Interface mutations in a minibinder against the tail completion and sheath stabilizer protein

A tryptophan on a strand of the tail completion and sheath stabilizer protein marked the site studied here. The surface around it comprised neighbouring strands, one face of a helix and a loop bearing further aromatic residues. A 63-residue minibinder was modelled against this target. All structures and effects were computed predictions, and none was measured in a laboratory.

Target sequence: MNQYSELLRYIKSLAQADILVNTVTKGDFDTLDLDKMNIFPLVHIAITGASFTNGSTVNFSVQVGCFDIRDINKEIRDNKFWEQDNEVDNHNTTLAVLNRMWLKMFVDFEENNITASESPSLDIYTFVRSNTLDGWILSFDVEVPNTTINLCTG

Starting binder sequence: SNPFPGVILRGIKIGGILFDDILRELFNKSDEEVLRFFRERFEDHDARILLELFKYQRDLARQ

Here is the predicted structure of the unmutated complex.
């Protein structure tokens, strides 16, 4: 049984299919090396927990982050609050990526008898390292059958 | 292609509150009142970004 691997591969495939996403990474968010040269926008996928139920299912806790790099040197359109950078554009772009991924996941989960056990949440983030990254993290739980499922087939 | 402004935040929580509830309660409030709502829950710069997100979603709902 590879429900973890199937779920991870599925989410990775959704991110890779998005027209805006250039890099997909996985693992604990603490391990994400934001100084390493990624081509943005970047999606990071973390399956942060798993629990067995008394039934025939496994519950996974999932976080999907999307981030874009802030560029102070770009000319900013007439944004009275943010004249010297692209911060708001980055947050809009990364939110759009995560929203598209969520909408596809919602449909695919329903079609495969996978229950999202809670409403997803979105949390806004800015990471300041050698570069400044703007984005969001989408968080949700899913309950998948212990039987083999294949979310990656059409 | 250019995926576009169909950002749909229904059933999604921001700051632990369903966005549908935020939109309904603040739909007719001024930008200053909406910013104050977010400032009570988030640091100022995050609150300003959330105001712009709220305004975008409110505009979609008016159409």
């Amino acid at each position: 049984m590879n429900q973890y691997s199937e779920l991870l591969r599925y989410i990775k495939s959704l991110a890779q299919a998005d027209i805006l996403v250039n890099t997909v990474t996985k693992g604990d968010f603490d391990t994400l090396d934001l100084d390493k040269m990624n081509i943005f926008p970047l999606v990071h996928i973390a399956i942060t927990g798993a629990s067995f139920t008394n039934g025939s299912t496994v519950n996974f806790s999932v976080q999907v982050g999307c981030f874009d790099i802030r560029d102070i040197n770009k000319e900013i359109r007439d944004n009275k609050f943010w004249e010297q950078d692209n911060e708001v554009d980055n947050h809009n772009t990364t939110l759009a990526v995560l929203n598209r991924m969520w909408l596809k996941m919602f449909v695919d989960f329903e079609e495969n008898n996978i229950t999202a056990s809670e409403s997803p949440s979105l949390d806004i983030y800015t990471f300041v390292r050698s570069n400044t990254l703007d984005g969001w993290i989408l968080s949700f739980d899913v309950e998948v059958p212990n039987t083999t499922i294949n979310l990656c087939t059409g | 292609s250019n995926p576009f402004p169909g950002v749909i935040l229904r059933g999604i929580k921001i700051g632990g509150i369903l966005f549908d509830d935020i939109l309904r309660e603040l739909f007719n409030k001024s930008d200053e009142e909406v910013l104050r709502f977010f400032r009570e829950r988030f640091e100022d710069h995050d609150a300003r970004i959330l105001l712009e997100l709220f305004k975008y979603q409110r505009d979609l709902a008016r159409q």

At the outset, Leu50 and Leu53 of the binder's third helix lay against that tryptophan, target Trp136, while a long loop near the binder's N-terminus ran from the target helix to a strand edge. Each mutant was made from the best binder so far, the incumbent, and compared with it.

1. Ile8→Gln/Lys13→Arg altered the binder's long loop, where Ile8 grazed target Asn99 and Lys13 lay against target Ser119 and Ser121. Once both were introduced, the predicted interaction persisted essentially unaltered, and the starting design was retained. Gln8 made a backbone hydrogen bond to target Asn99. Arg13 lost target Ser121 but kept the backbone pairing with target Pro120 and Leu122, which probably depended little on the side chain.

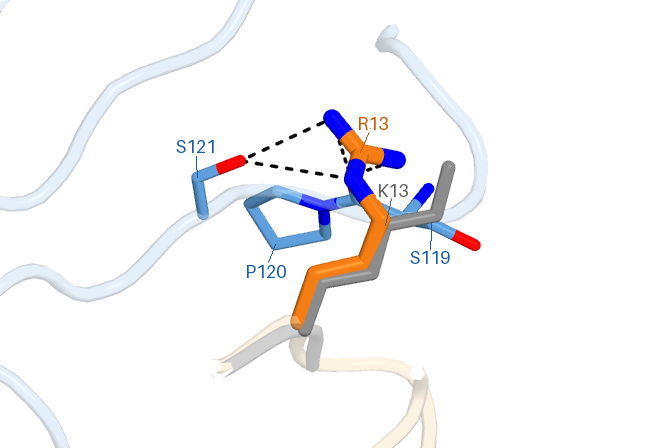
Lys13→Arg, with the old side chain in gray, the new in orange, and target Ser119, Pro120 and Ser121 in blue. Only one of the repeated predictions is pictured each time, with dashes for its possible hydrogen bonds; the description keeps to bonds found in a majority of the models.

2. Ile12→Val/Arg48→Glu/Leu53→Phe changed a loop residue touching target Trp102 and Leu122, and two third-helix residues, Arg48 on target Trp82 and Leu53 on target Leu95 and Trp136. The mutant was predicted to be less able to bind and was discarded. It could not be placed reliably on the target, so no contacts were available to explain the loss.

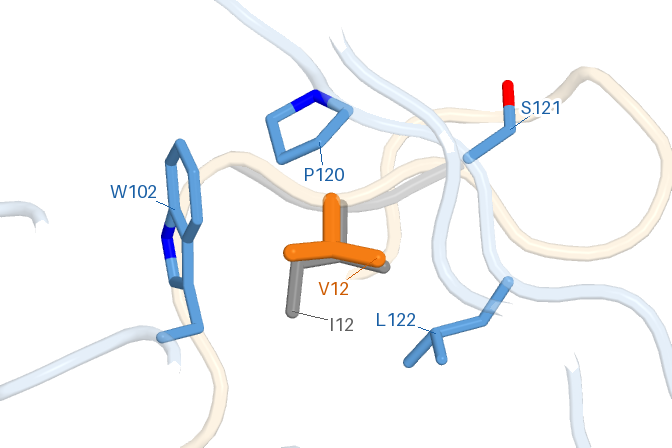
Ile12→Val beside target Trp102, Pro120 and Leu122.

3. In Pro3→Leu/Ile8→Asn/Arg48→Val, the loop proline had no stable partner, Ile8 grazed target Asn99, and Arg48 rested on target Trp82. In the model, this mutant engaged the target more strongly than the incumbent did, and replaced it. Leu3 reached target Val88, Asn8 formed a backbone hydrogen bond to target Asn99, and Val48 stayed on the tryptophan. Binder Phe4 gained a backbone hydrogen bond to target Asn92 and contact with target Leu95, although binder His45 lost its bond to target Glu87. Closer seating of the loop along the target helix was a plausible cause, but no mutation could be credited individually.

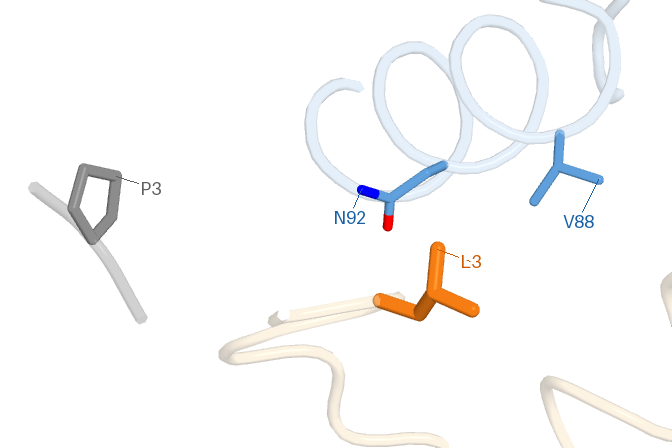
Pro3→Leu near target Val88 and Asn92, with the old binder laid onto the new pose.

4. Phe4→Leu/Val7→Glu/Glu52→Tyr replaced two loop residues resting on target Leu95, of which Phe4 also held target Asn92, and a third-helix residue against target Phe81. Swapping these in gave a far weaker predicted binder, which was rejected. No dependable arrangement of the complex emerged. Removing an aromatic ring and placing a charge beside the hydrophobic leucine may both have been costly.

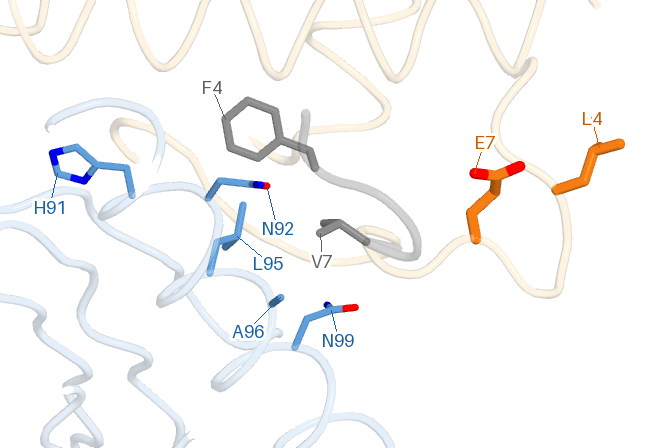
Phe4→Leu/Val7→Glu laid onto the earlier pose, near target Asn92, Leu95 and Asn99.

5. Arg39→Leu/Ile49→Val changed a second-helix residue without a steady partner and a third-helix residue set among target Glu87, His91 and Ile124. When evaluated, the pair hurt predicted binding and was not kept. Leu39 likewise found no partner, and Val49 lost target Glu87, which binder His45 now touched. Binder Phe4 also lost its hydrogen bond. The shorter valine was the likelier cause, presumably because it filled the space less well.

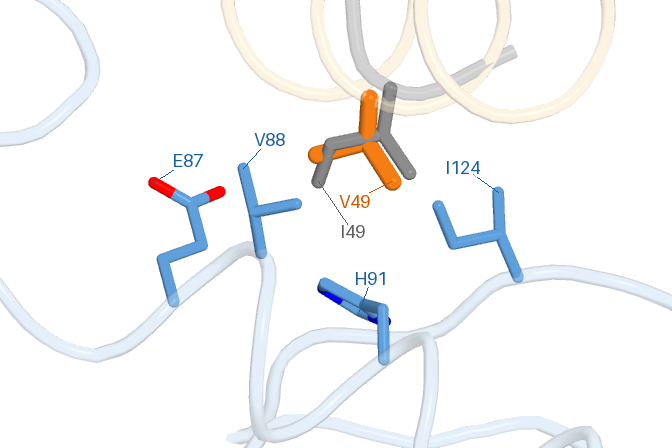
Ile49→Val among target Glu87, Val88, His91 and Ile124.

6. Asn2→Glu/His45→Ser/Asp46→His altered a loop residue skimming target Asn92 and two third-helix residues, His45 on target Trp82 and Asp46 on target Ile124. With these installed, the binder was predicted to be far superior and became the incumbent. Glu2 remained peripheral, while Ser45 hydrogen-bonded to target Glu87. His46 lay across target Ile124, Tyr125 and Thr126, hydrogen-bonding to the last, and binder Gly15 gained a backbone hydrogen bond to target Asp123. A small hydroxyl probably suited the carboxylate, and an imidazole could cover more strand than aspartate, though their contributions were not separated.

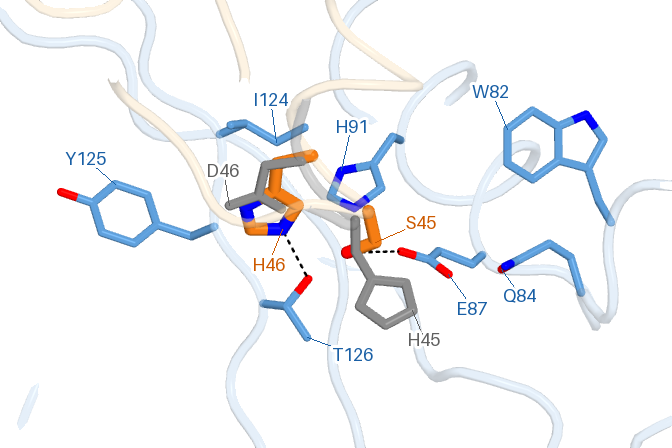
His45→Ser/Asp46→His with target Trp82, Glu87, Ile124, Tyr125 and Thr126.

7. Phe4→Leu/Asn8→Ser/Ile49→Val changed the ring on target Asn92 and Leu95, the residue bonded to target Asn99, and the isoleucine among target Glu87, His91 and Ile124. Once they were introduced, the modelled interaction weakened, and the incumbent stood. Ser8 kept the backbone bond, but Leu4 lost its own and touched target Ala96 instead of Leu95. Val49 traded target Glu87 for Val88, and binder Gly15 and His46 lost some hold on the strand. Either smaller hydrophobic residue could have loosened the fit.

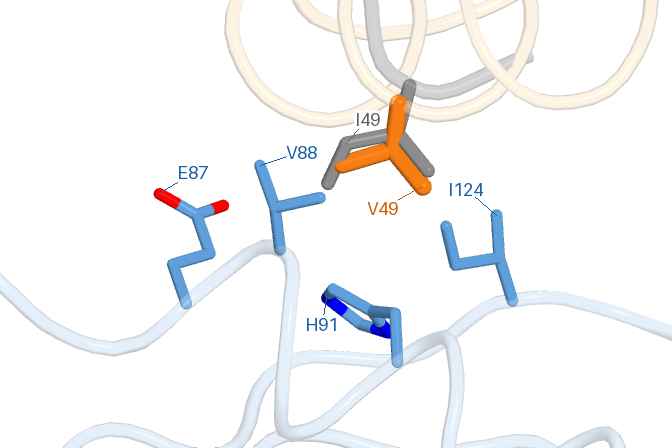
Ile49→Val beside target Glu87, Val88, His91 and Ile124.

8. Gly6→Lys/Val7→Phe/Ile12→Phe enlarged three loop residues: Gly6 was bonded through its backbone to target Asn99, Val7 touched target Leu95, and Ile12 touched target Pro120 and Leu122. The mutant was expected to be about as able to bind as the incumbent, which stayed. Phe7 additionally reached target Asn99 and Leu122, and Phe12 target Trp102 and Leu138, but Lys6 lost the hydrogen bond. The gains and the loss may have cancelled.

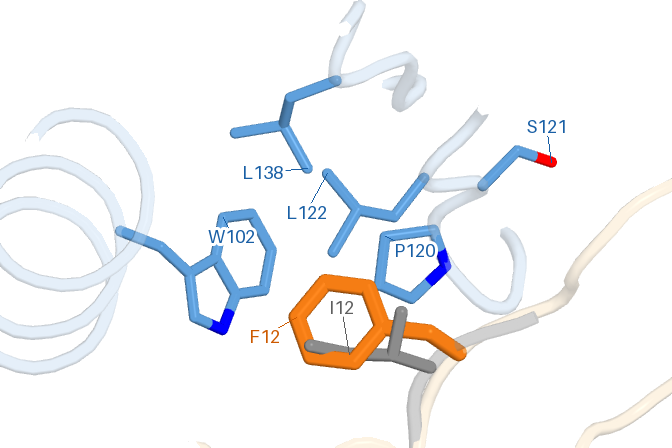
Ile12→Phe with target Trp102, Pro120, Leu122 and Leu138.

9. Pro5→Leu/Ile12→Phe/Ile49→Tyr replaced a loop proline grazing target Asn92, the isoleucine on target Pro120 and Leu122, and the one on target Glu87, His91 and Ile124. This mutant was computed to engage the target far less strongly and was dropped. Its placement was uncertain. Since Phe12 had been tolerated in the preceding mutant, crowding by Tyr49 seemed likelier, although Leu5 could not be excluded.

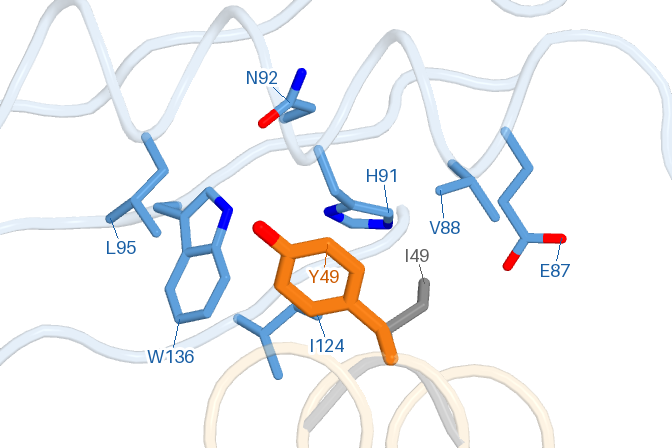
Ile49→Tyr laid onto the earlier pose, among target Glu87, His91, Ile124 and Trp136.

10. His46→Gln/Ile49→Met changed the histidine spanning target Ile124 to Thr126 and the isoleucine bridging that strand and the target helix. Swapping them in left a far weaker binder by prediction, and the incumbent remained. The model settled on no trustworthy complex. Flexible side chains perhaps could not reproduce the fit of a flat ring and a branched hydrocarbon.

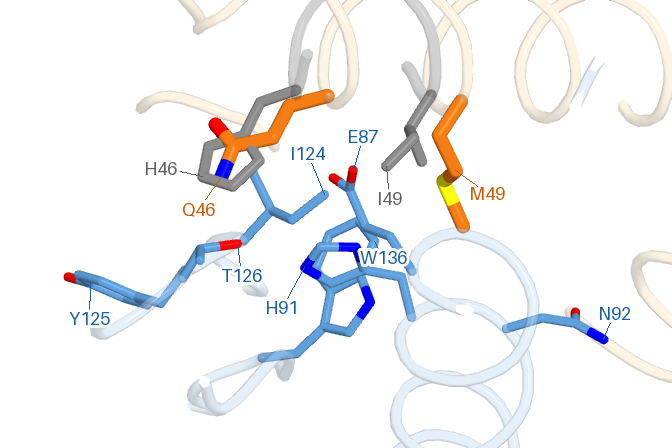
His46→Gln/Ile49→Met with target Glu87, His91, Ile124 and Thr126.

11. Val7→Ser/Phe42→Met altered hydrophobic loop residues lying on target Leu95 and Ile124, respectively. On evaluation, the pair hurt computed binding and was set aside. Ser7 merely brushed target Asn99, and Met42 scarcely reached target Ile124. Binder Leu50 now touched that isoleucine, but apparently did not make up for the lost hydrophobic cover.

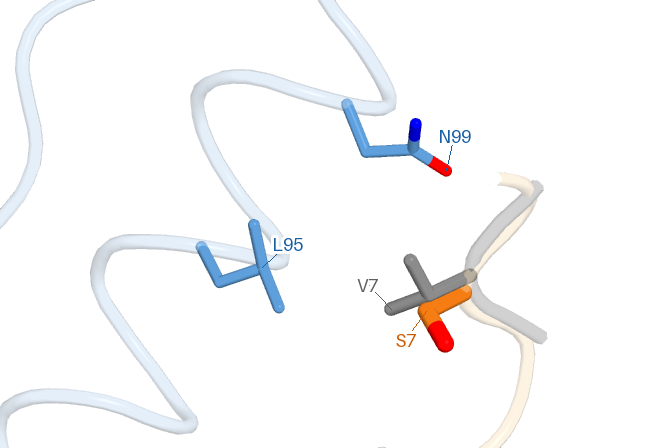
Val7→Ser near target Leu95 and Asn99.

12. Phe42→Leu/His46→Pro/Val48→Leu changed two residues on target Ile124, of which His46 also held target Tyr125 and Thr126, and the valine on target Trp82. With these installed, the binder was predicted to be far inferior and was rejected. Leu42 kept its contact, Pro46 retained only target Ile124, and Leu48 hardly met the tryptophan. Proline lacks histidine's hydrogen-bonding ring, which probably accounted for part of the loss.

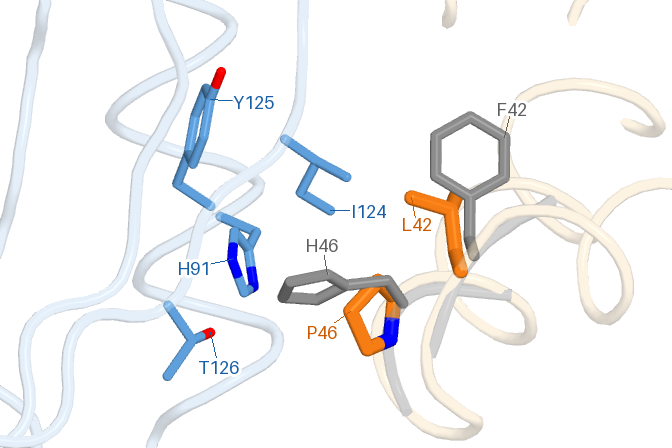
Phe42→Leu/His46→Pro with target His91, Ile124, Tyr125 and Thr126.

13. Phe4→Asn/Ser45→Lys replaced the ring on target Asn92 and Leu95 and the serine bonded to target Glu87. Once both were introduced, the predicted interaction weakened, and neither was kept. Asn4 only grazed target Asn92, while Lys45 lay on target Thr126 instead of pairing with the glutamate. Each position gave up a hydrogen bond, so both may have contributed.

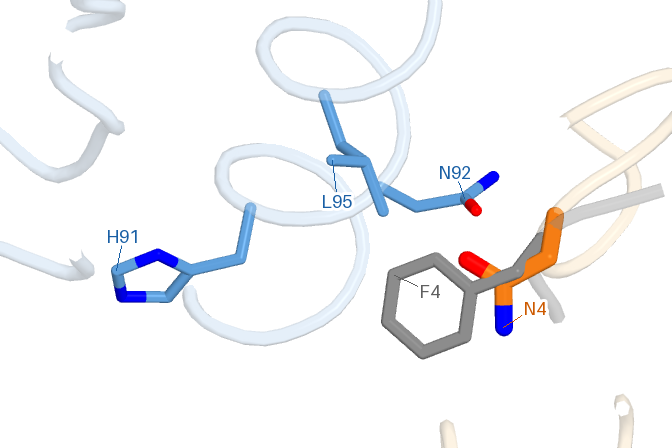
Phe4→Asn beside target His91, Asn92 and Leu95.

14. Glu2→Asp/Gly11→Arg/Leu18→Asp altered loop residues that lightly touched the target at Asn92, at Glu118 to Pro120, and at Ser119, respectively. The mutant was predicted to be far less able to bind and was discarded. None of the new residues made a lasting contact. The binder shifted, its Val7 leaving target Leu95 and its His46 no longer resting on target Thr126. The effect was probably indirect, perhaps through the loop's shape.

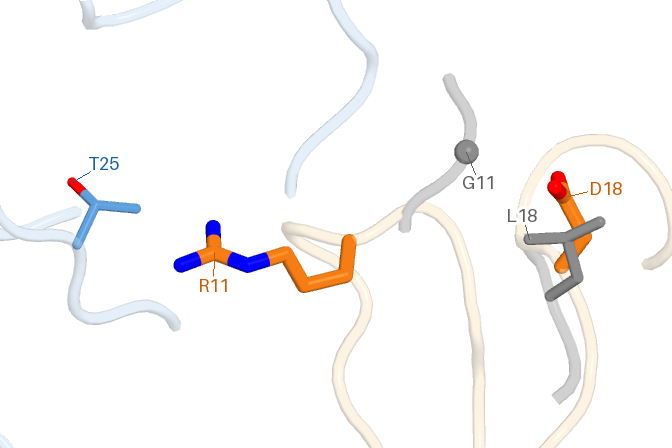
Gly11→Arg/Leu18→Asp with target Thr25, the old binder laid onto the new pose.

15. Pro5→Ala/Ile14→Leu changed two marginal loop residues, the first skimming target Asn92 and the second target Leu122 and Asp123. As modelled, this mutant engaged the target more strongly than the incumbent did, and succeeded it. Ala5 had no steady partner, Leu14 settled against target Leu122, and binder Ile49 gained target Val88. Leucine's different branching may have fitted the strand better, although removing the proline could also have helped.

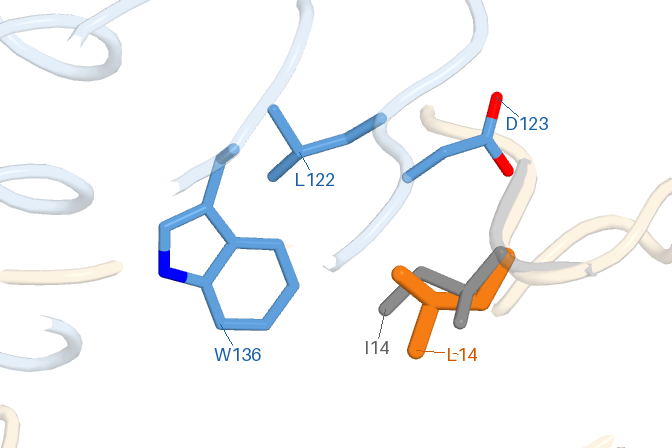
Ile14→Leu with target Leu122, Asp123 and Trp136.

16. In Glu2→Gln/Leu3→Ile/Phe4→Arg, the glutamate had by now no steady partner, Leu3 touched target Phe81, Val88 and Asn92, and Phe4 held target Asn92 and Leu95. Swapping these in produced a far weaker predicted binder, which was not retained. All three new residues only brushed the target helix, while binder Val48 lost target Trp82 and binder Ile49 lost target Val88. The loop's hydrophobic anchor had apparently come loose.

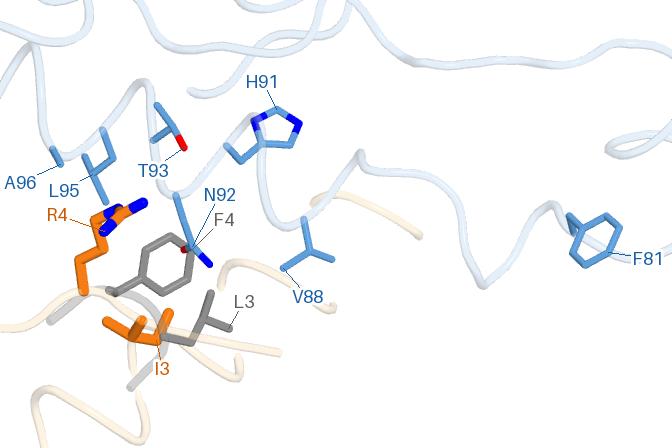
Leu3→Ile/Phe4→Arg with target Phe81, Val88, Asn92 and Leu95.

17. Leu3→Val/Ile49→Met altered the leucine on target Phe81, Val88 and Asn92 and the isoleucine on target Glu87, Val88, His91 and Ile124. When evaluated, the pair greatly hurt predicted binding, and the incumbent stood. Val3 kept only target Asn92, and Met49 lay against target His91 and Trp136. Binder Phe4 and Gly6 lost their backbone hydrogen bonds, though binder Asn8 regained one. Both mutations plausibly loosened the hold on the target helix.

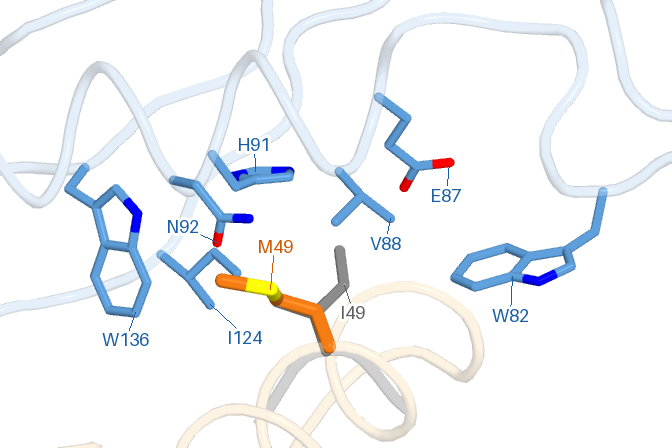
Ile49→Met among target Glu87, Val88, His91, Ile124 and Trp136.

The best design was mutant 15, which carried Asn2→Glu/Pro3→Leu/Pro5→Ala/Ile8→Asn/Ile14→Leu/His45→Ser/Asp46→His/Arg48→Val. It was predicted to bind far better than the starting design, through a confidently modelled interface.

Final binder sequence: SELFAGVNLRGIKLGGILFDDILRELFNKSDEEVLRFFRERFEDSHAVILLELFKYQRDLARQ

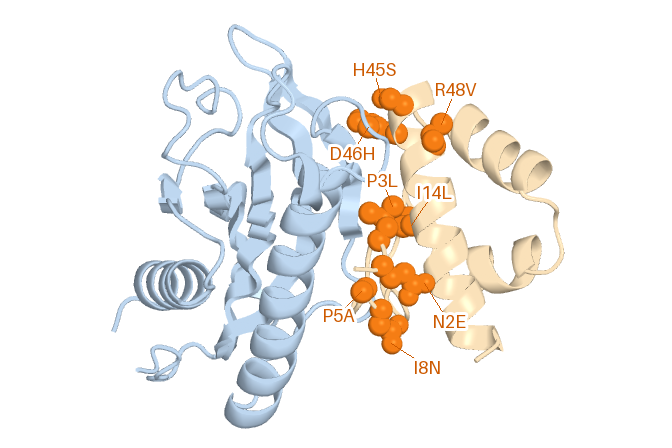
The final complex, with the target in pale blue, the binder in pale orange and side chains differing from the start as orange spheres.

Because mutations came in groups, preferences at single positions remained inferences. Along the target helix, the predictions favoured a hydrophobic binder loop, with Leu3 on target Val88 and nearby Phe81, Phe4 and Val7 on target Leu95, and backbone hydrogen bonds to target Asn92 and Asn99. At the strand edge, they favoured backbone pairing through binder position 13, flanked by hydrophobic residues at 12 and 14 on target Leu122.

In the binder's third helix, the predictions favoured a small hydroxyl at 45 for target Glu87, histidine at 46 for target Ile124 to Thr126, and isoleucine at 49 between helix and strand. Hydrophobic binder residues also covered target Ile124 from position 42, Trp82 from 48, and Trp136 from 50 and 53. Every mutant that replaced binder Phe4, Ile49 or the acquired Leu3 or His46 fared worse. The predictions also disfavoured mutants with a polar residue at 7 or charges at 11 and 18, while added aromatic bulk at 7 and 12 brought no evident gain.